Reading an interface: a nanobody against a VapC family toxin

What does a binder meet on this surface? Its most distinctive feature is an aspartate on a helix, a negative charge with mostly small or hydrophobic neighbors. The target is a type II toxin-antitoxin system VapC family toxin from Micrococcales, and the binder is a nanobody, which reaches it mainly through three variable loops, CDR1, CDR2 and CDR3.

Target sequence: MIVLDTNVVSEPLSRVPDQNVLRWIAEHATDLAITSITVAELRFGVQRMTEGRRRDHLAAAVHDLIVGAAERILPFDAEAADTAGRLRARRESVGRLVSAEDTMIAAICLAGGHALATRNTRDFDDAGVELHNPWAD
Starting nanobody sequence: QVQLVESGGGLVQPGGSLRLSCAASGSIFSILIMGWYRQAPGEQRESVASMGLLGNLKYADSVKGRFTISRDNAKNTVALQMNSLKPEDTAVYYCHAYIVARGEFSDYWGQGTQVTVSS

Structure prediction before any mutation:
């Protein structure tokens, strides 16, 4: 499967979404997955917004996306966690440390043999993960 | 801002088939859900089939196995293949989309297309 990082899955919800990303998502839709890490990040992003109609609409959209993804929400399990620790140590040793959330998403991909869709392919080009950049192609 | 254009309705005999198509057009927007509702005279509008952002599908129980929602070759277009049509499927069919445009979430509806299943 192709795992969407949080930025890719969030793009359809943005004010001015990139049309290449929307087309890319539509073309690959049945092969896409998200992670439990992305679920947490999406919920956090909604819950931190000022109360109002936009927050309510975004909460509903995030809820529908989570329900629709169902079995395609990949867990951060023990194997992924072990992989994340190894990946973080290697990247720190070469000065390429990224966020904890991004490291965990990449580790889920490595442990499960999945590709990763991300805008920041340079952040992961040494992680051993097959990369897609929906903004470029 | 966004327009939904349906096509493909008509008159068909029981057991026949029709294919509906709906295209969304307009300024910059994202489609979160796209699908079909129907309304028979004197009845409430009901959901028939829908497709979510990640290609997840939902069908009304009354149409499962007979109707198939799919994405056409054209971007922002969905089709409803209706097979083994019954007189009970007679209704006005409306394209529906839940859309984000310029940061605003809205439901958009087509004008509707008549499907009549009659001997």
């Amino acid at each position: 499967m192709i795992v969407l990082d949080t930025n890719v899955v969030s793009e359809p919800l943005s004010r001015v979404p990139d049309q290449n990303v929307l087309r890319w998502i539509a073309e690959h839709a049945t092969d896409l997955a998200i992670t439990s890490i992305t679920v947490a990040e999406l919920r956090f992003g909604v819950q931190r917004m000022t109360e109002g109609r936009r927050r309510d609409h975004l909460a509903a959209a995030v809820h529908d996306l989570i329900v629709g993804a169902a079995e395609r929400i990949l867990p951060f399990d023990a194997e992924a966690a072990d992989t994340a620790g190894r990946l973080r140590a290697r990247r720190e040793s070469v000065g390429r440390l990224v966020s904890a959330e991004d490291t965990m998403i990449a580790a889920i991909c490595l442990a499960g043999g999945h590709a990763l869709a991300t805008r920041n392919t340079r952040d992961f080009d040494d992680a051993g993960v097959e990369l897609h950049n929906p903004w470029a192609d | 801002q966004v327009q939904l254009v349906e096509s493909g309705g008509g008159l068909v005999q029981p057991g026949g088939s029709l294919r509906l198509s709906c295209a969304a057009s307009g300024s910059i927007f994202s489609i979160l859900i796209m699908g079909w509702y129907r309304q028979a005279p004197g009845e409430q509008r009901e959901s028939v089939a829908s497709m979510g952002l990640l290609g997840n599908l939902k069908y009304a129980d009354s149409v499962k196995g007979r109707f198939t929602i799919s994405r056409d070759n054209a971007k922002n277009t969905v089709a409803l293949q209706m097979n083994s049509l019954k007189p009970e499927d007679t209704a006005v069919y409306y394209c529906h989309a839940y859309i984000v445009a310029r940061g605003e979430f809205s439901d958009y509806w087509g004008q509707g297309t008549q499907v009549t299943v009659s001997s």

Where does that aspartate sit? It is the target's Asp64, with Ala61, Leu65, Gly68 and Ala69 along the same stretch of helix. The target's Pro12 and Leu13 lie elsewhere in the site, and Arg15, Arg23, Arg54 and Arg72 bring positive charge. Numbering runs sequentially along each chain.

How are the trials judged? Structures and outcomes alike are computed, not measured: each verdict reflects how well a model rates the interface. Each trial alters the parent sequence, meaning the best design so far, and a favored change is carried forward.

1. What happens with arginine in place of Ile33 in the binder's CDR1? The isoleucine only grazes the target's Asp64. The change is favored by the calculation, and arginine joins the parent sequence. Arg33 now forms a salt bridge with Asp64, and the likely reason is simple: opposite charges attract, whereas isoleucine has no charge to offer.

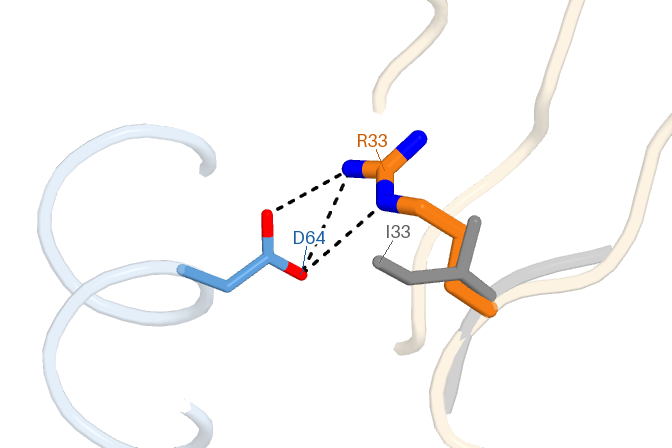
Arginine in place of the binder's Ile33, with the old side chain in gray, the new one in orange and the target's Asp64 in blue. Dashes in these pictures mark polar contacts in a single prediction; the text goes by what most predictions agree on, which may be fewer bonds.

2. Can a greasy side chain serve at position 56? This trial puts leucine in place of Asn56 in CDR2, where the asparagine rests against the target's Gly68. The calculation disfavors it, so the asparagine stays. Leu56 still rests against Gly68, so the contacts do not explain the drop; perhaps the position prefers a polar side chain.

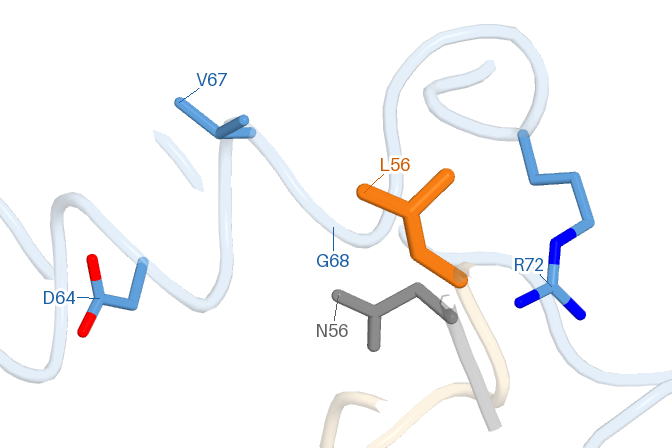
Leucine in place of the binder's Asn56, near the target's Asp64, Val67, Gly68 and Arg72.

3. Does position 103 in CDR3 have room for a side chain? The trial places glutamine in place of Gly103, whose backbone hydrogen-bonds to the target's Arg54. This change is disfavored by the calculation and is dropped. Gln103 lies against the target's Arg15 instead, and the bond to Arg54 is no longer seen. That loss may outweigh the new contact.

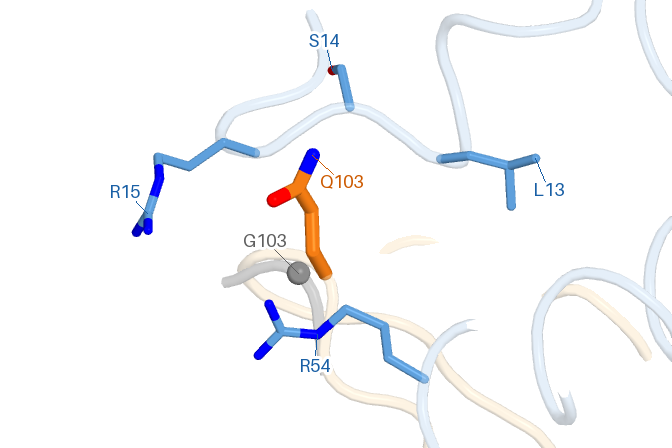
Glutamine in place of the binder's Gly103, near the target's Leu13, Ser14, Arg15 and Arg54.

4. How do four changes fare together: arginine in place of Phe29, glycine in place of Leu32, tyrosine in place of Leu54 and histidine in place of Phe105? Phe29 lightly touches the target's Pro17, Gln19 and Leu22, and Leu32 sits on Leu13. Leu54 lies against Leu32, Leu65 and Ala69 of the target, with a backbone hydrogen bond to Arg72, while Phe105 covers Leu13, His57 and Leu58. The set is strongly disfavored by the calculation, and the parent sequence stands. The model settles on no reliable placement, so there are no new contacts to read. Lost hydrophobic contact may contribute, but no single change can be blamed.

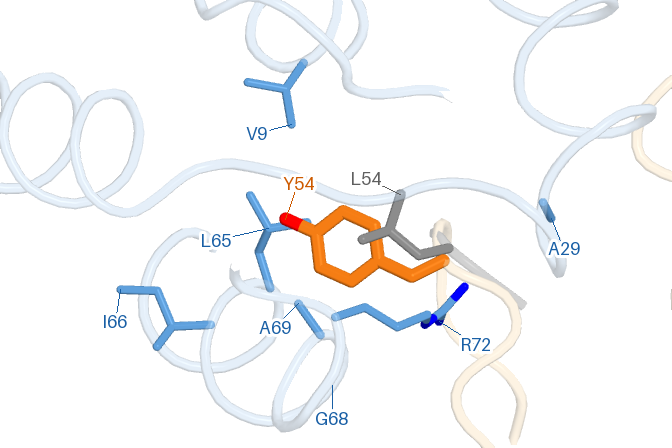
Tyrosine in place of the binder's Leu54, laid onto the earlier design's pose, near the target's Leu65, Gly68, Ala69 and Arg72.

5. What if position 56 carries a negative charge? Aspartate goes in place of Asn56, which still rests against the target's Gly68. The calculation favors the change, and the parent sequence now has Asp56. The new side chain also rests against Gly68. Since the listed contact is the same, it does not explain the gain; the added charge is the obvious difference, but its partner is not evident.

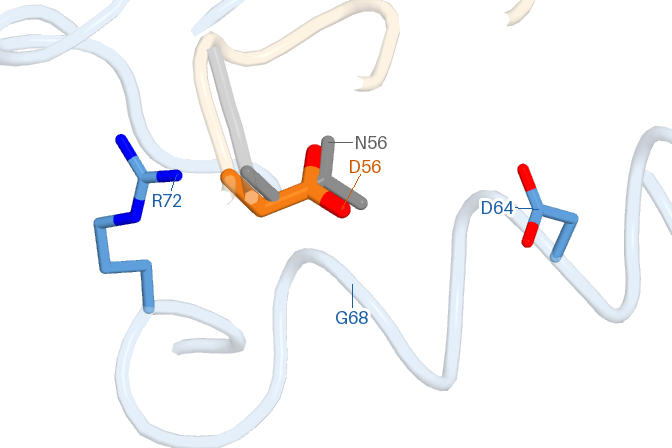
Aspartate in place of the binder's Asn56, near the target's Asp64, Gly68 and Arg72.

6. Can CDR1 and CDR2 absorb lysine in place of Ser30, aspartate in place of Gly55, glycine in place of Asp56 and tyrosine in place of Lys58? Ser30 uses its side chain to hydrogen-bond to the backbone of the target's Pro12, and also touches Leu22. Gly55 grazes Ala29, Asp56 rests on Gly68, and Lys58 forms a salt bridge with Asp64. Strongly disfavored by the calculation, the set is discarded. No dependable pose emerges. Removing Lys58 takes away a charge that suits Asp64, which may matter, but the four effects cannot be separated here.

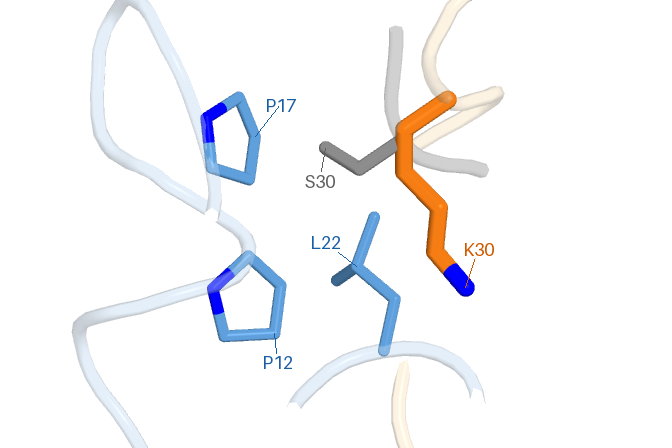
Lysine in place of the binder's Ser30, near the target's Pro12, Pro17 and Leu22.

7. What do leucine in place of Phe29, glutamine in place of Leu54, tryptophan in place of Val100 and threonine in place of Phe105 do together? Phe29 skims the target's Gln19 and Leu22, and Val100 skims Pro12, Leu13 and Ser14. Leu54 lies on Leu32, Leu65 and Ala69, with its backbone bonded to Arg72; Phe105 lies on His57 and Leu58. The calculation strongly disfavors the group, which goes no further. The binder is not placed with any confidence. Polar replacements at 54 and 105 may suit these hydrophobic neighbors poorly, though the trial does not isolate them.

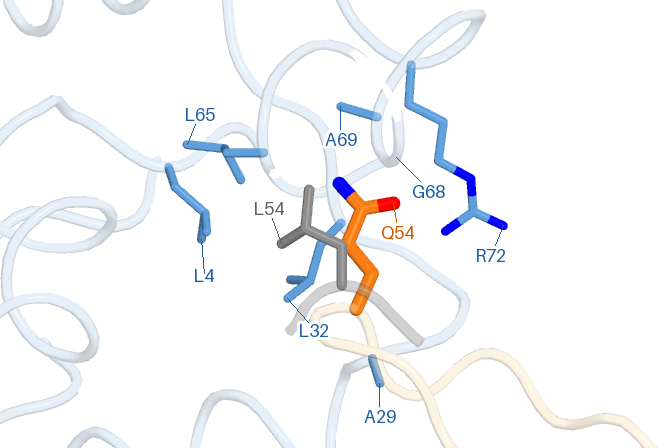
Glutamine in place of the binder's Leu54, near the target's Leu32, Leu65, Ala69 and Arg72.

8. What does lysine in place of Ser30 do by itself? In the parent sequence, the serine side chain hydrogen-bonds to the backbone of the target's Pro12 and touches Pro12 and Leu22. On its own the change is strongly disfavored by the calculation, and Ser30 remains. Again the model gives no trustworthy pose. A long, charged side chain is probably a poor substitute for a small hydroxyl beside these hydrophobic residues.

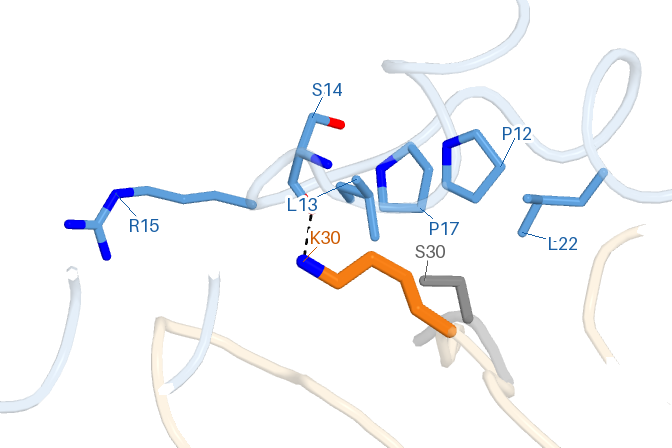
Lysine in place of the binder's Ser30, near the target's Pro12, Leu13, Pro17 and Leu22.

9. Is a small polar residue enough at position 56? Serine stands in place of Asp56, which rests against the target's Gly68. It is disfavored by the calculation, so Asp56 is kept. Ser56 still meets Gly68, but the neighboring Leu54 of the binder loses its contact with the target's Ala69. Serine is polar but uncharged, which suggests that the charge of aspartate helps.

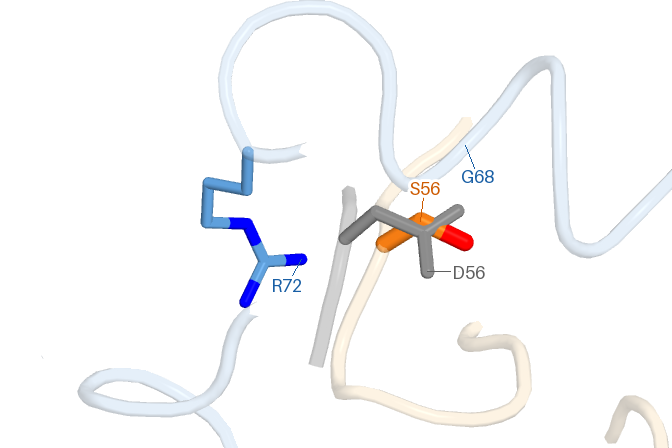
Serine in place of the binder's Asp56, near the target's Gly68 and Arg72.

10. How do aspartate in place of Ile28, leucine in place of Phe29, alanine in place of Gly55 and phenylalanine in place of Tyr98 behave as a set? Ile28 sits on the target's Pro17, Phe29 lightly touches Gln19 and Leu22, Gly55 grazes Ala29, and Tyr98 hydrogen-bonds to His57. The calculation favors the combination, and all four changes enter the parent sequence. Asp28 now just reaches Gln19, Leu29 keeps its light touches, Ala55 adds a slight one to Thr30, and Phe98 lies on Ala61. Elsewhere, the binder's Leu32 gains Pro12, Arg33 lies more fully on Asp64, and Gly103 gains a backbone-to-backbone hydrogen bond with Arg15. These gains may explain the result, but credit cannot be assigned to any one change.

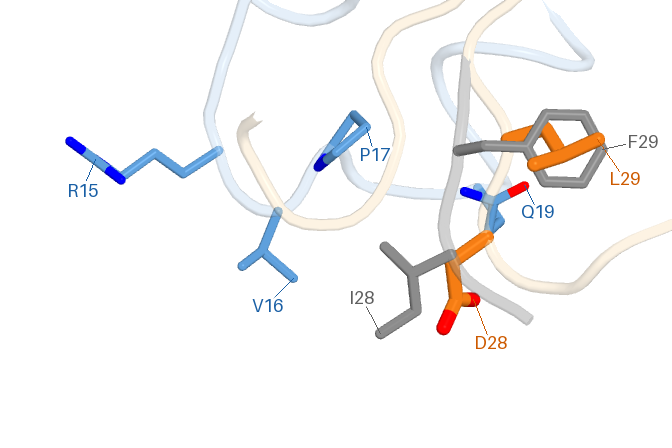
Aspartate in place of the binder's Ile28 and leucine in place of its Phe29, near the target's Arg15, Val16, Pro17 and Gln19.

11. Does the charge at position 28 matter? Valine takes the place of Asp28, which only brushes the target's Gln19. The calculation neither favors nor disfavors the change, and the parent sequence is unchanged. Val28 has no steady contact. Leu29 gains contacts with Pro17 and Gln19, while Ser30 loses Leu22 and Gly103 loses its bond with Arg15. Gains and losses may roughly cancel.

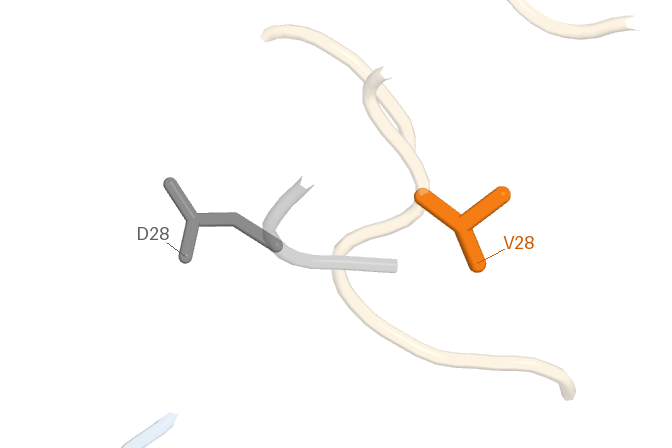
Valine in place of the binder's Asp28, with the old binder laid onto the new pose and no target residue close enough to be drawn.

12. And serine in place of Asp28, again starting from that light touch on the target's Gln19? The result is level: the calculation shows no clear preference, and Asp28 stays. Ser28 brushes Gln19 in the same way, while the binder's Asn73 gains a hydrogen bond to the backbone of the target's Ala26. With so little contact at 28, its side chain probably has little influence.

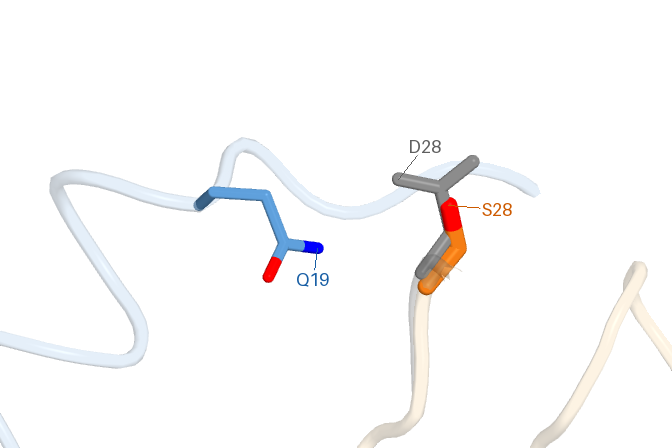
Serine in place of the binder's Asp28, near the target's Gln19.

13. What becomes of the interface with valine in place of Arg33, which lies on the target's Asp64 and forms a salt bridge with it? The change is strongly disfavored by the calculation, and the arginine remains. Val33 only grazes Asp64. The binder's Lys58 also loses its salt bridge with Asp64, and Phe105 loses Leu13. An uncharged side chain cannot replace the attraction between arginine and aspartate, the likeliest source of the drop.

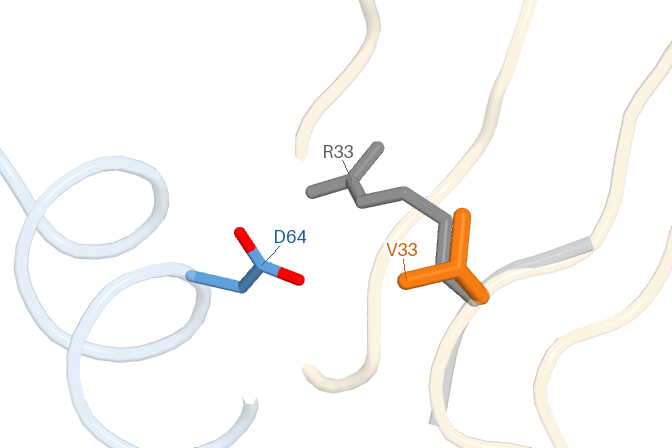
Valine in place of the binder's Arg33, near the target's Asp64.

14. Can proline in place of Arg33, phenylalanine in place of Leu54, asparagine in place of Asp56 and tyrosine in place of Phe98 work together? Arg33 pairs with the target's Asp64; Leu54 covers Leu32, Leu65 and Ala69 and bonds to Arg72 through its backbone; Asp56 meets Gly68, and Phe98 meets Ala61. The calculation strongly disfavors the set, and none of it is kept. No reliable pose results. Losing the positive charge at 33 is a plausible cause, but the other three changes may contribute.

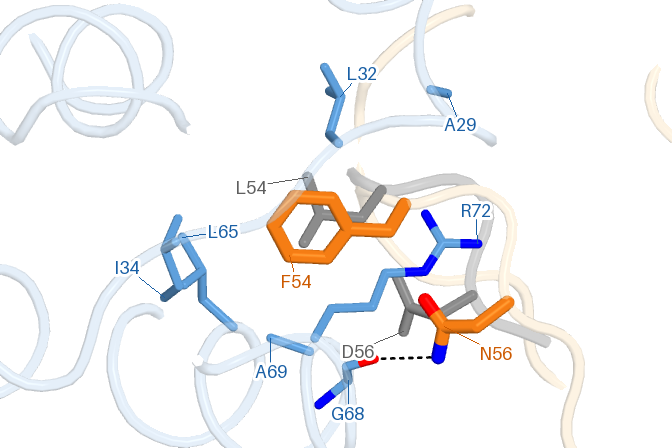
Phenylalanine in place of the binder's Leu54 and asparagine in place of its Asp56, near the target's Leu32, Leu65, Gly68 and Arg72.

15. Does a negative charge suit position 103? Glutamate goes in place of Gly103, whose backbone bonds to the target's Arg15 and Arg54. The calculation rates it about level with the parent sequence, which keeps its glycine. Glu103 retains both backbone bonds and adds contact with Arg15 and Val16. Its charge is compatible with Arg15, yet the extra contact brings no clear predicted gain.

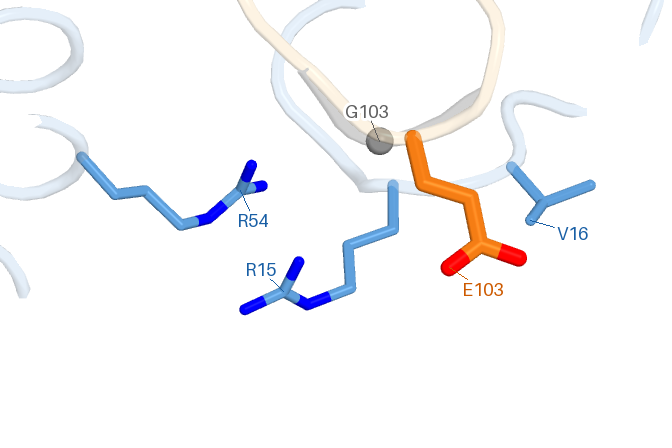
Glutamate in place of the binder's Gly103, near the target's Arg15, Val16 and Arg54.

16. How does the interface respond to phenylalanine in place of Leu29, valine in place of Arg33, asparagine in place of Asp56 and tyrosine in place of Phe98? Leu29 skims the target's Gln19 and Leu22, Arg33 pairs with Asp64, Asp56 rests on Gly68, and Phe98 lies on Ala61. Together they are disfavored by the calculation, so the parent sequence holds. Phe29 adds a light touch on Pro17, Asn56 keeps Gly68, and Tyr98 hydrogen-bonds to His57. Val33 has no steady contact, and Lys58 loses its salt bridge with Asp64. The lost charge pairing probably outweighs the bond to His57, though the changes are not separated.

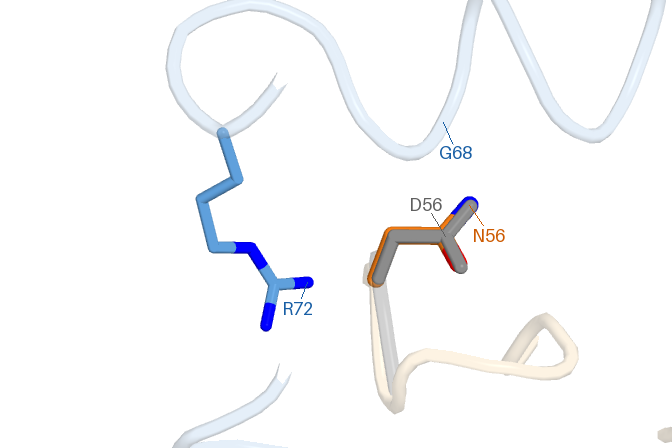
Asparagine in place of the binder's Asp56, near the target's Gly68 and Arg72.

17. Do threonine in place of Leu54, isoleucine in place of Ala55, isoleucine in place of Val100 and tyrosine in place of Phe105 fit together? Leu54 lies on the target's Leu32, Leu65 and Ala69, with a backbone bond to Arg72. Ala55 grazes Ala29 and Thr30, Val100 grazes Pro12 and Ser14, and Phe105 covers Leu13, His57 and Leu58. The set is strongly disfavored by the calculation and is not adopted. The model finds no convincing pose. Threonine offers less hydrophobic surface than leucine, a possible factor, but the group hides which change matters most.

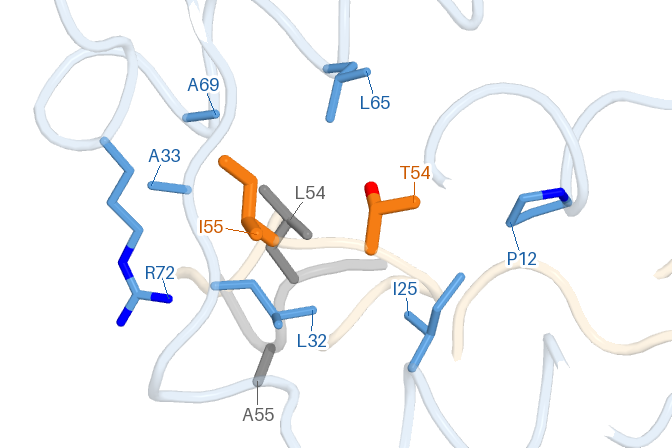
Threonine in place of the binder's Leu54 and isoleucine in place of its Ala55, near the target's Leu32, Leu65, Ala69 and Arg72.

Which design leads at the end? It is the parent sequence set in trial 10, strongly favored by the calculation over the starting nanobody. It carries Asp28, Leu29, Arg33, Ala55, Asp56 and Phe98.

Final nanobody sequence: QVQLVESGGGLVQPGGSLRLSCAASGSDLSILRMGWYRQAPGEQRESVASMGLLADLKYADSVKGRFTISRDNAKNTVALQMNSLKPEDTAVYYCHAFIVARGEFSDYWGQGTQVTVSS

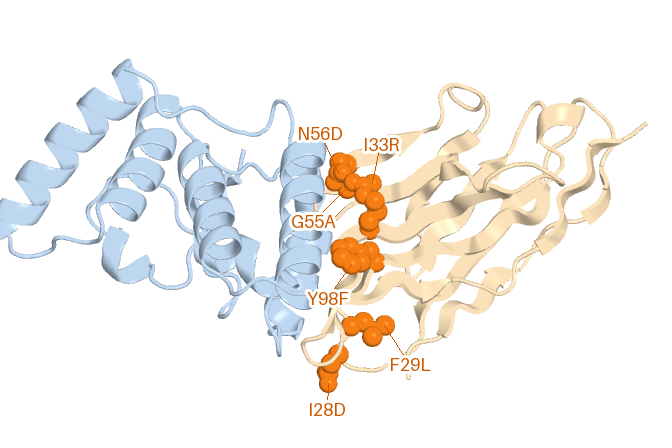
The whole final complex, with the target in pale blue, the binder in pale orange and the side chains that differ from the start as orange spheres.

What does this target want from a binder? The predictions most clearly favor a positive charge facing the target's Asp64. Arginine at binder position 33 gains over isoleucine, and valine alone loses heavily. Lys58 also pairs with Asp64, though it is replaced only alongside other changes.

Which other positions carry the interface? Position 30 favors the small hydroxyl of serine near Pro12 and Leu22; lysine there is one to avoid. Position 56 favors aspartate over asparagine or serine, for reasons the contacts leave open. At 103, glycine keeps useful backbone bonds; glutamate is tolerated, while glutamine is disfavored. Position 28 is permissive, with aspartate, serine and valine rated alike.

What remains uncertain? Leu32, Leu54 and Phe105 of the binder cover hydrophobic parts of the target, and every set that replaces any of them is strongly disfavored. Keeping them is the cautious choice, but none is tested alone. Leu29, Ala55 and Phe98 arrive in a favored group, so their separate value is unknown. The predictions favor keeping the charge pairing and these hydrophobic contacts, and testing changes there one at a time.